The starting design is a 91-residue minibinder that lays three β-strands against a largely helical surface of its target, a VapC family toxin from a Planctomycetota type II toxin-antitoxin system.

Target: MTPAFVLDSSVTMAWCFGDEFTPATAKLQDQLIDAAAIVPPHWPLEVINVLRTAEKRRRISVADSQLFVQSLRASAIQIDDGFSNQAFDHCFALCRAHGLTSYDAAYLELALRQQLPLASLDDDLRRVAKQLGVKVLGK

Starting binder: DDNVKFFFLKIIDEDGNIYYIQFVIQDKEGDGKWEVAQSNITADMKDGSEVKLDLDIDVDVVDGKFKFDVEIKVFDKDGNYIKTVTATVIR

Modelled complex:
């Protein structure tokens, strides 16, 4: 299945929390019926971190976190396996040029390399993506 | 895993409004009685208006398939009732 967009953790987590479930993020979730999303290799760790933080703050129960994880596993989400030395260098350059964290730069590098839109709710990442000619989704 | 299933529904009403529904059903007892465990709904109203939604989903098993009876009550931002949207979905 060919990926249609790069999926940021911010959009991923918007599917988890009802107060963040909007028509814009719902449309992206609908696309996973017929297409795939692609994520950098650290995406699963980001999802774990957000879920654990939400559990500690009692925003979500452990049982509901487990149900959400099951829904993600059933979704057409592909993990990028192509983090080469060239991708490393490009990520590093993006960090320097735009003041991005390495985690955010990895999403942008993936979108540039795969020539795909970037789905993100992070305003700084969206702004940099637009500056570089990457179409942004999720709002 | 066999006791939990995830569903995503897109419902379009007569006026062209789009309702996106995500929900989970569970068979907690393993006895074939499925119940909705969690659900979320959002709407893309054709006129762009902001609305409040009250979602009810009943699940039944009919001929080896799930039958979802969906009821959506739509209210304006001030809480005034606008309409009810219903749909039956077989999966």
């Amino acid at each position: 299945m060919t990926p249609a967009f790069v999926l940021d953790s911010s959009v991923t987590m918007a599917w988890c929390f009802g107060d963040e479930f909007t028509p814009a993020t719902a449309k992206l979730q609908d696309q996973l019926i017929d297409a795939a999303a692609i994520v950098p290799p650290h995406w699963p760790l980001e999802v774990i971190n957000v879920l654990r933080t939400a559990e500690k703050r009692r925003r979500i129960s452990v049982a509901d976190s487990q149900l959400f994880v099951q829904s993600l596993r059933a979704s057409a989400i592909q993990i990028d396996d192509g983090f080469s030395n060239q991708a490393f260098d490009h990520c590093f350059a993006l960090c320097r040029a735009h003041g991005l964290t390495s985690y955010d730069a990895a999403y942008l590098e993936l979108a540039l390399r795969q020539q795909l839109p970037l789905a993100s709710l992070d305003d700084d990442l969206r702004r940099v993506a637009k500056q570089l000619g990457v179409k942004v989704l999720g709002k | 895993d066999d006791n939990v299933k995830f569903f995503f529904l897109k419902i379009i009403d007569e006026d062209g409004n789009i309702y996106y529904i995500q929900f989970v059903i569970q068979d907690k007892e393993g006895d074939g009685k499925w119940e909705v465990a969690q659900s979320n709904i959002t709407a893309d109203m054709k006129d762009g208006s902001e609305v409040k939604l009250d979602l009810d989903i009943d699940v039944d098993v009919v001929d080896g398939k799930f039958k979802f009876d969906v009821e959506i009550k739509v209210f304006d931002k001030d809480g005034n009732y606008i309409k009810t949207v219903t749909a039956t979905v077989i999966r």

All structures and outcomes here come from computation, not measurement. The binder's first strand presents V4, F6 and F8, the second Y20, Q22 and V24, and the third Q38, N40, T42 and D44. They face the target's F21–P23 stretch and helical residues including W15, Q29, D30, D64, L67 and S71. Each mutant is built from and compared with the current lead, the best design so far.

## Mutant 1

Is F6I+K10R predicted to be beneficial, detrimental or neutral?

Detrimental. I6 still touches target S71, while R10 loses lysine's faint contact with target D30. Despite some gains elsewhere, binder V4 and V24 leave target L67, and binder F8 leaves target F21. Lost hydrophobic packing may be the cost, though neither substitution is tested alone.

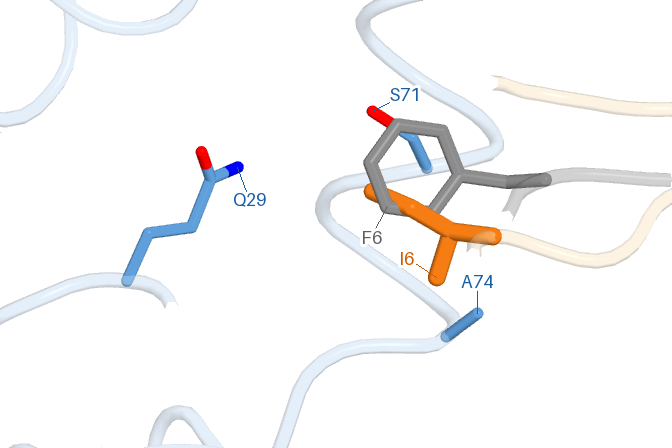
F6I near target Q29, S71 and A74, with the old side chain gray, the new one orange and target residues blue. Throughout, dashed lines are the polar contacts of just the one model drawn; only those that persist from model to model count as bonds in the text.

## Mutant 2

After Q22N, does predicted binding go down?

No, it goes up. The shorter amide keeps its hydrogen bonds to target Q29 and the W15 backbone, stays against F21 and adds packing on Q29. Binder N40 now also bonds to that backbone, suggesting that asparagine leaves its neighbor room to settle. This becomes the current lead.

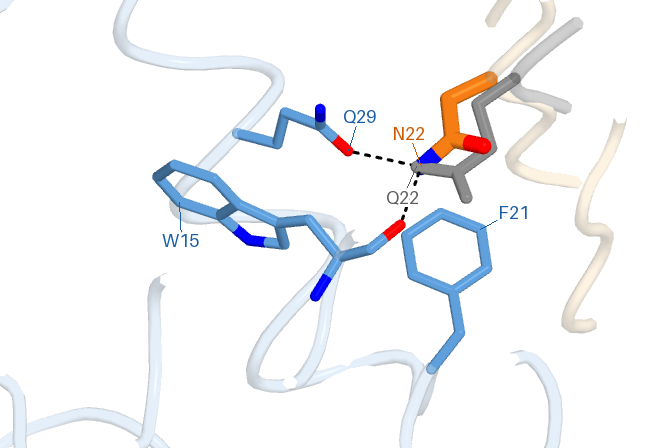
Q22N with target W15, F21 and Q29.

## Mutant 3

Would N22Q+I41A make the modelled binding worse or better?

Much worse. Binder residues 22 and 40 both lose their hydrogen bonds to the target's W15 backbone. Residue 41 only grazes target F21 as either side chain. The lost bonds are a plausible cause, although trimming isoleucine could also unsettle the strand.

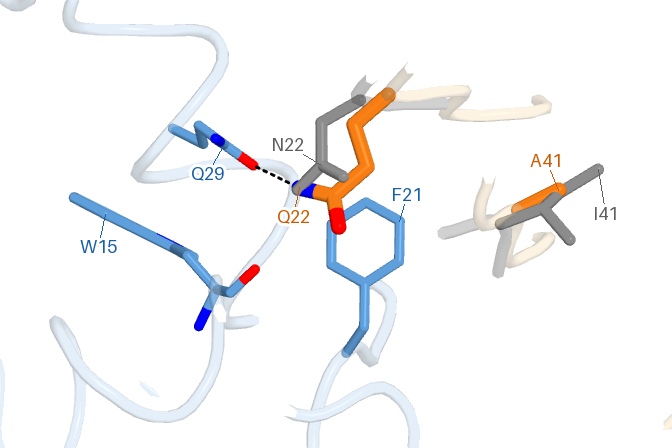
N22Q+I41A with target W15, F21 and Q29.

## Mutant 4

Does E29D+T42V improve the predicted fit at the interface?

Yes, and both substitutions carry forward. Binder residue 29 lies in a loop with no lasting target contact. V42 gives up threonine's hydrogen bond to the target's F21 backbone but still rests on F21, T22 and P23. A methyl replacing a hydroxyl may suit this largely nonpolar patch, though the gain belongs to the pair.

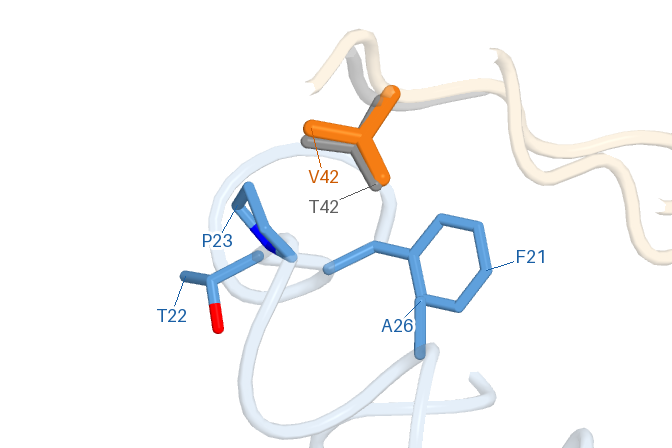
T42V with target F21, T22, P23 and A26.

## Mutant 5

Is F8W+Q38N expected to bind less well than the current lead?

Yes, far less well. W8 trades packing on target D30 for S75 and hydrogen-bonds to Q29. N38 still bonds to target D64, now through its side chain instead of its backbone, and packs against it. These new contacts neither explain the drop nor single out a cause.

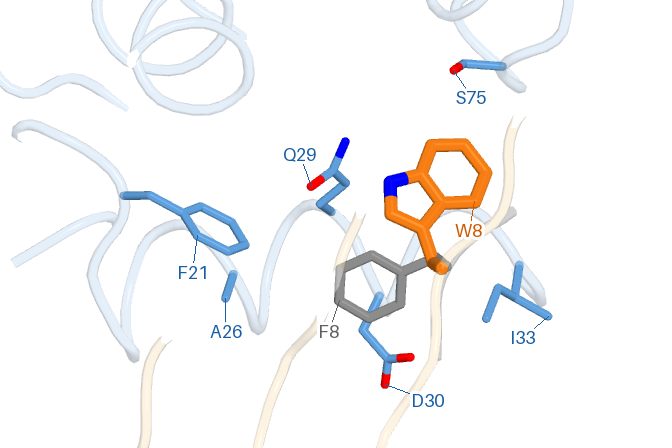
F8W with target F21, Q29, D30, I33 and S75.

## Mutant 6

Does F6S+N40L weaken or strengthen the binder's predicted grip?

It weakens it greatly. S6 still meets target S71, but offers much less surface than phenylalanine. L40 spreads over target C16, F17, G18 and F21, yet cannot make asparagine's hydrogen bonds to the W15 and G18 backbone. Covering polar backbone groups without bonding to them may be costly, though either substitution could be responsible.

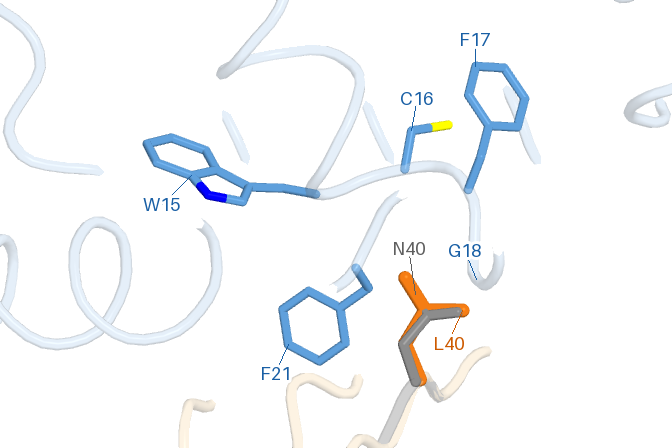
N40L with target W15, C16, F17, G18 and F21.

## Mutant 7

Which label fits the prediction for E35D+Q38M: beneficial, detrimental or neutral?

Beneficial, and the pair joins the current lead. Binder residue 35 stays clear of the target. M38 exchanges glutamine's hydrogen bond to the target's D64 backbone for packing on L67. Flexible, nonpolar methionine is a natural partner for leucine and the likelier contributor, although it is not isolated.

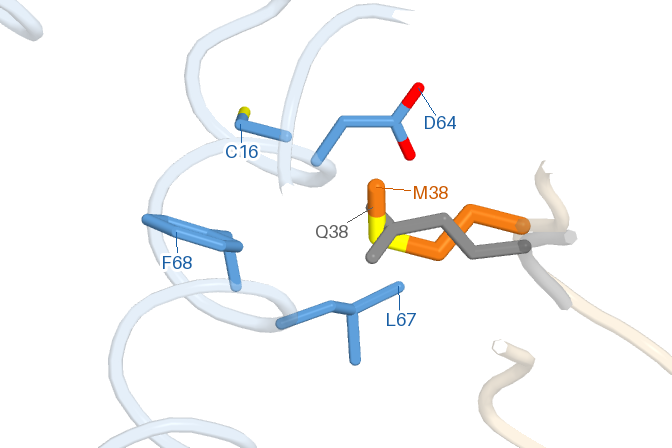
Q38M with target C16, D64, L67 and F68.

## Mutant 8

Does predicted binding fall with F8W alone?

Yes, sharply. Tryptophan keeps phenylalanine's contacts with target Q29 and D30 and reaches I33. Other binder residues gain packing, but binder D44 loses its salt bridge to target K27. The larger ring may shift how the sheet sits, and it could also account for mutant 5.

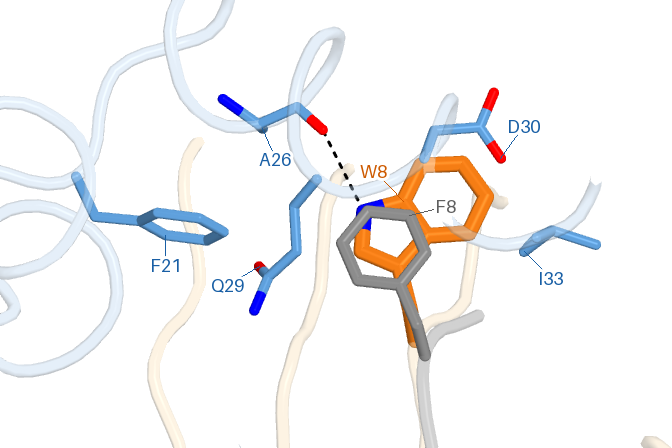
F8W with target A26, Q29, D30 and I33.

## Mutant 9

Would E50D leave the binder better or worse in the model?

Neither, so the current lead stays. This binder loop position keeps its negative charge and has no sustained target contact at either length.

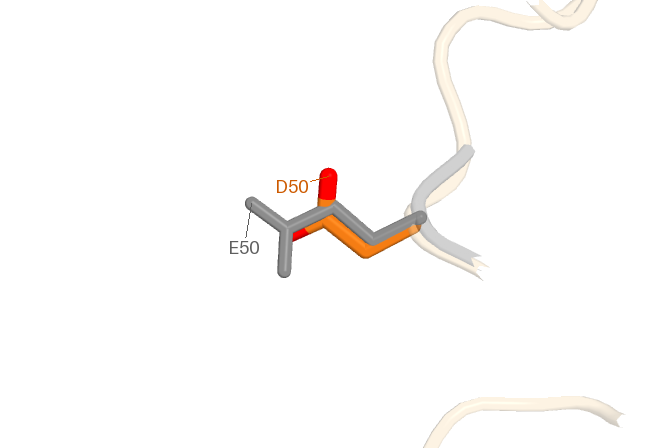
E50D, with no target residue close enough to draw.

## Mutant 10

Does Y81L improve predicted complementarity with the target?

No, it is about unchanged, and the substitution is not kept. Neither the ring nor the leucine engages the target from this binder loop.

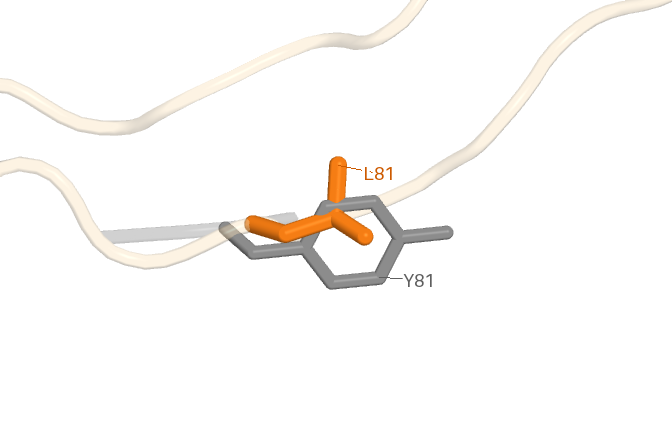
Y81L, with no target residue near enough to show.

## Mutant 11

Is E50D+F75Y predicted to bind less well than the current lead?

No, about as well, and neither is retained. The added hydroxyl on the binder's fifth strand finds no steady target partner, nor does the shortened loop acid.

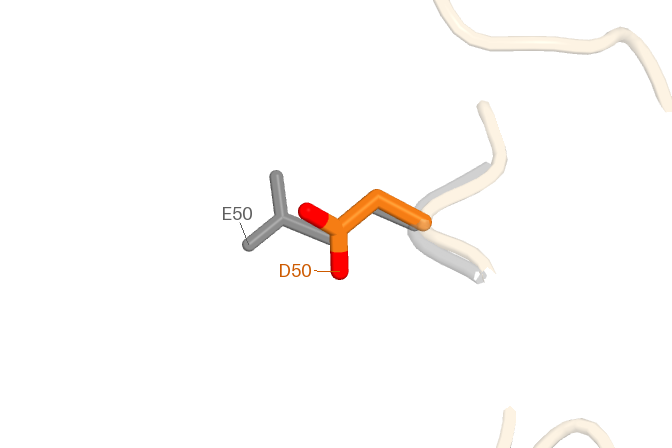
E50D, with no target residue within drawing range.

## Mutant 12

Does V4W+N40M loosen or tighten the computed grip?

It loosens it greatly. W4 gains a hydrogen bond to target Q70 but loses valine's contact with L67. M40 packs on target W15, C16, F17 and F21 without asparagine's backbone bonds, and binder Y20 leaves target F21. The echo of mutant 6 suggests position 40 needs its amide, though both mutants carry a second substitution.

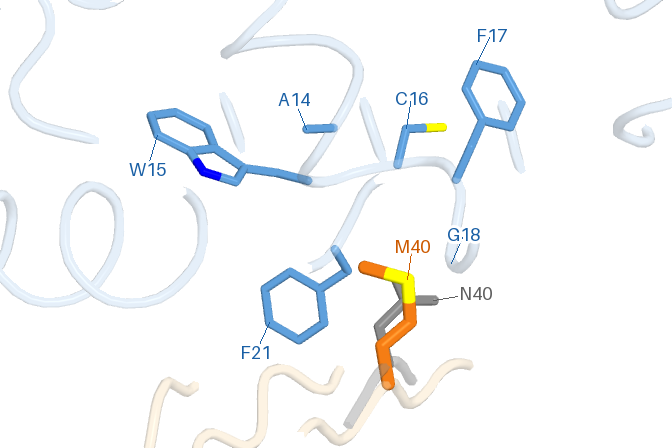
N40M with target W15, C16, F17, G18 and F21.

## Mutant 13

Is the expected effect of N17D beneficial, detrimental or neutral?

Neutral, so N17 stays. The new negative charge sits on the binder's second strand, where neither side chain makes lasting contact with the target.

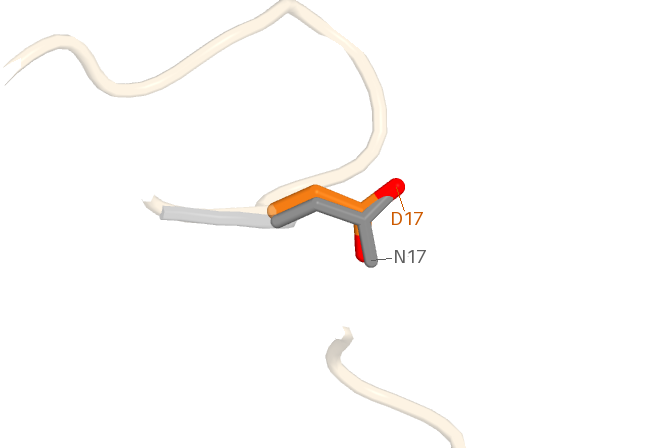
N17D, with no target residue close enough to appear.

## Mutant 14

After F6Y+M38W, does modelled binding decline?

Yes, steeply. Y6 stays on target S71 and adds a hydrogen bond to Q29, while W38 keeps target L67 and reaches F68. Contacts alone do not explain the decline; one or both larger side chains may crowd the interface.

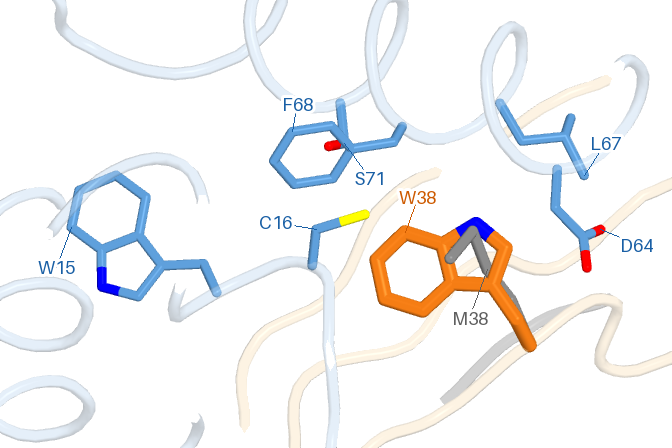
M38W with target W15, D64, L67, F68 and S71.

## Mutant 15

Would N22Q alone make predicted binding worse or better?

Much worse. Glutamine keeps the hydrogen bonds to target W15 and Q29, though not the packing on Q29. Binder N40 loses its bonds to the target's W15 and G18 backbone, and binder Y20 moves from target F21 to D30. A new salt bridge from binder K10 to target D30 does not compensate. As mutants 2 and 3 suggest, the extra methylene seems to disturb N40.

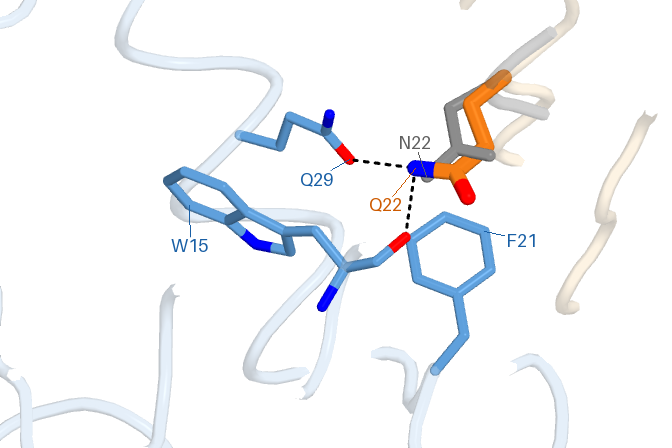
N22Q with target W15, F21 and Q29.

## Mutant 16

Does F8V+V42N improve the modelled interface?

No, it worsens it. V8 still touches target Q29 and D30 and adds I33. N42 keeps its packing and restores a hydrogen bond to the target's F21 backbone. Binder K10 gains a salt bridge to target D30, while binder D44 loses its bridge to K27. Either the missing ring or the polar residue at 42 could be responsible.

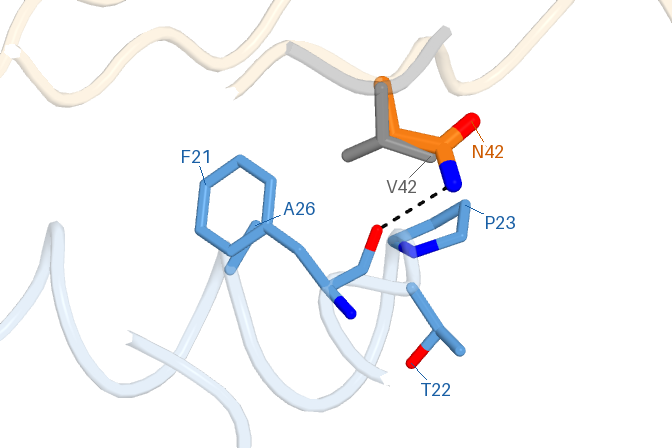
V42N with target F21, T22, P23 and A26.

## What the target wants

The best design overall is mutant 7, carrying Q22N+E29D+E35D+Q38M+T42V. It is predicted to bind far better than the start, with a confidently modelled interface.

Final binder: DDNVKFFFLKIIDEDGNIYYINFVIQDKDGDGKWDVAMSNIVADMKDGSEVKLDLDIDVDVVDGKFKFDVEIKVFDKDGNYIKTVTATVIR

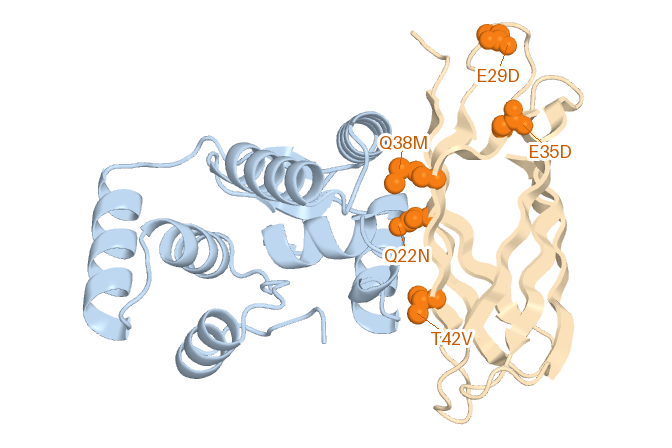
The final complex, with the target pale blue, the binder pale orange and side chains that differ from the start as orange spheres.

The predictions favor short amides at the center: binder N22 bonding to target Q29 and the W15 backbone, and binder N40 to the W15 and G18 backbone. Around them they favor moderately sized nonpolar side chains, with binder V4, V24 and M38 on target L67, and binder V42 on target F21–P23. Binder F6 rests on target S71 and binder F8 on target Q29 and D30. Binder Y20 covers target F21, A26 and K27, and binder D44 pairs with K27, though neither Y20 nor D44 is varied.

The clearest things to avoid are glutamine at binder position 22 and tryptophan at 8. Paired substitutions also caution against hydrophobic residues at 40, tryptophan at 4 or 38, and replacing F6. Extra contacts alone do not ensure a better prediction, and changes confined to positions away from the interface make little difference.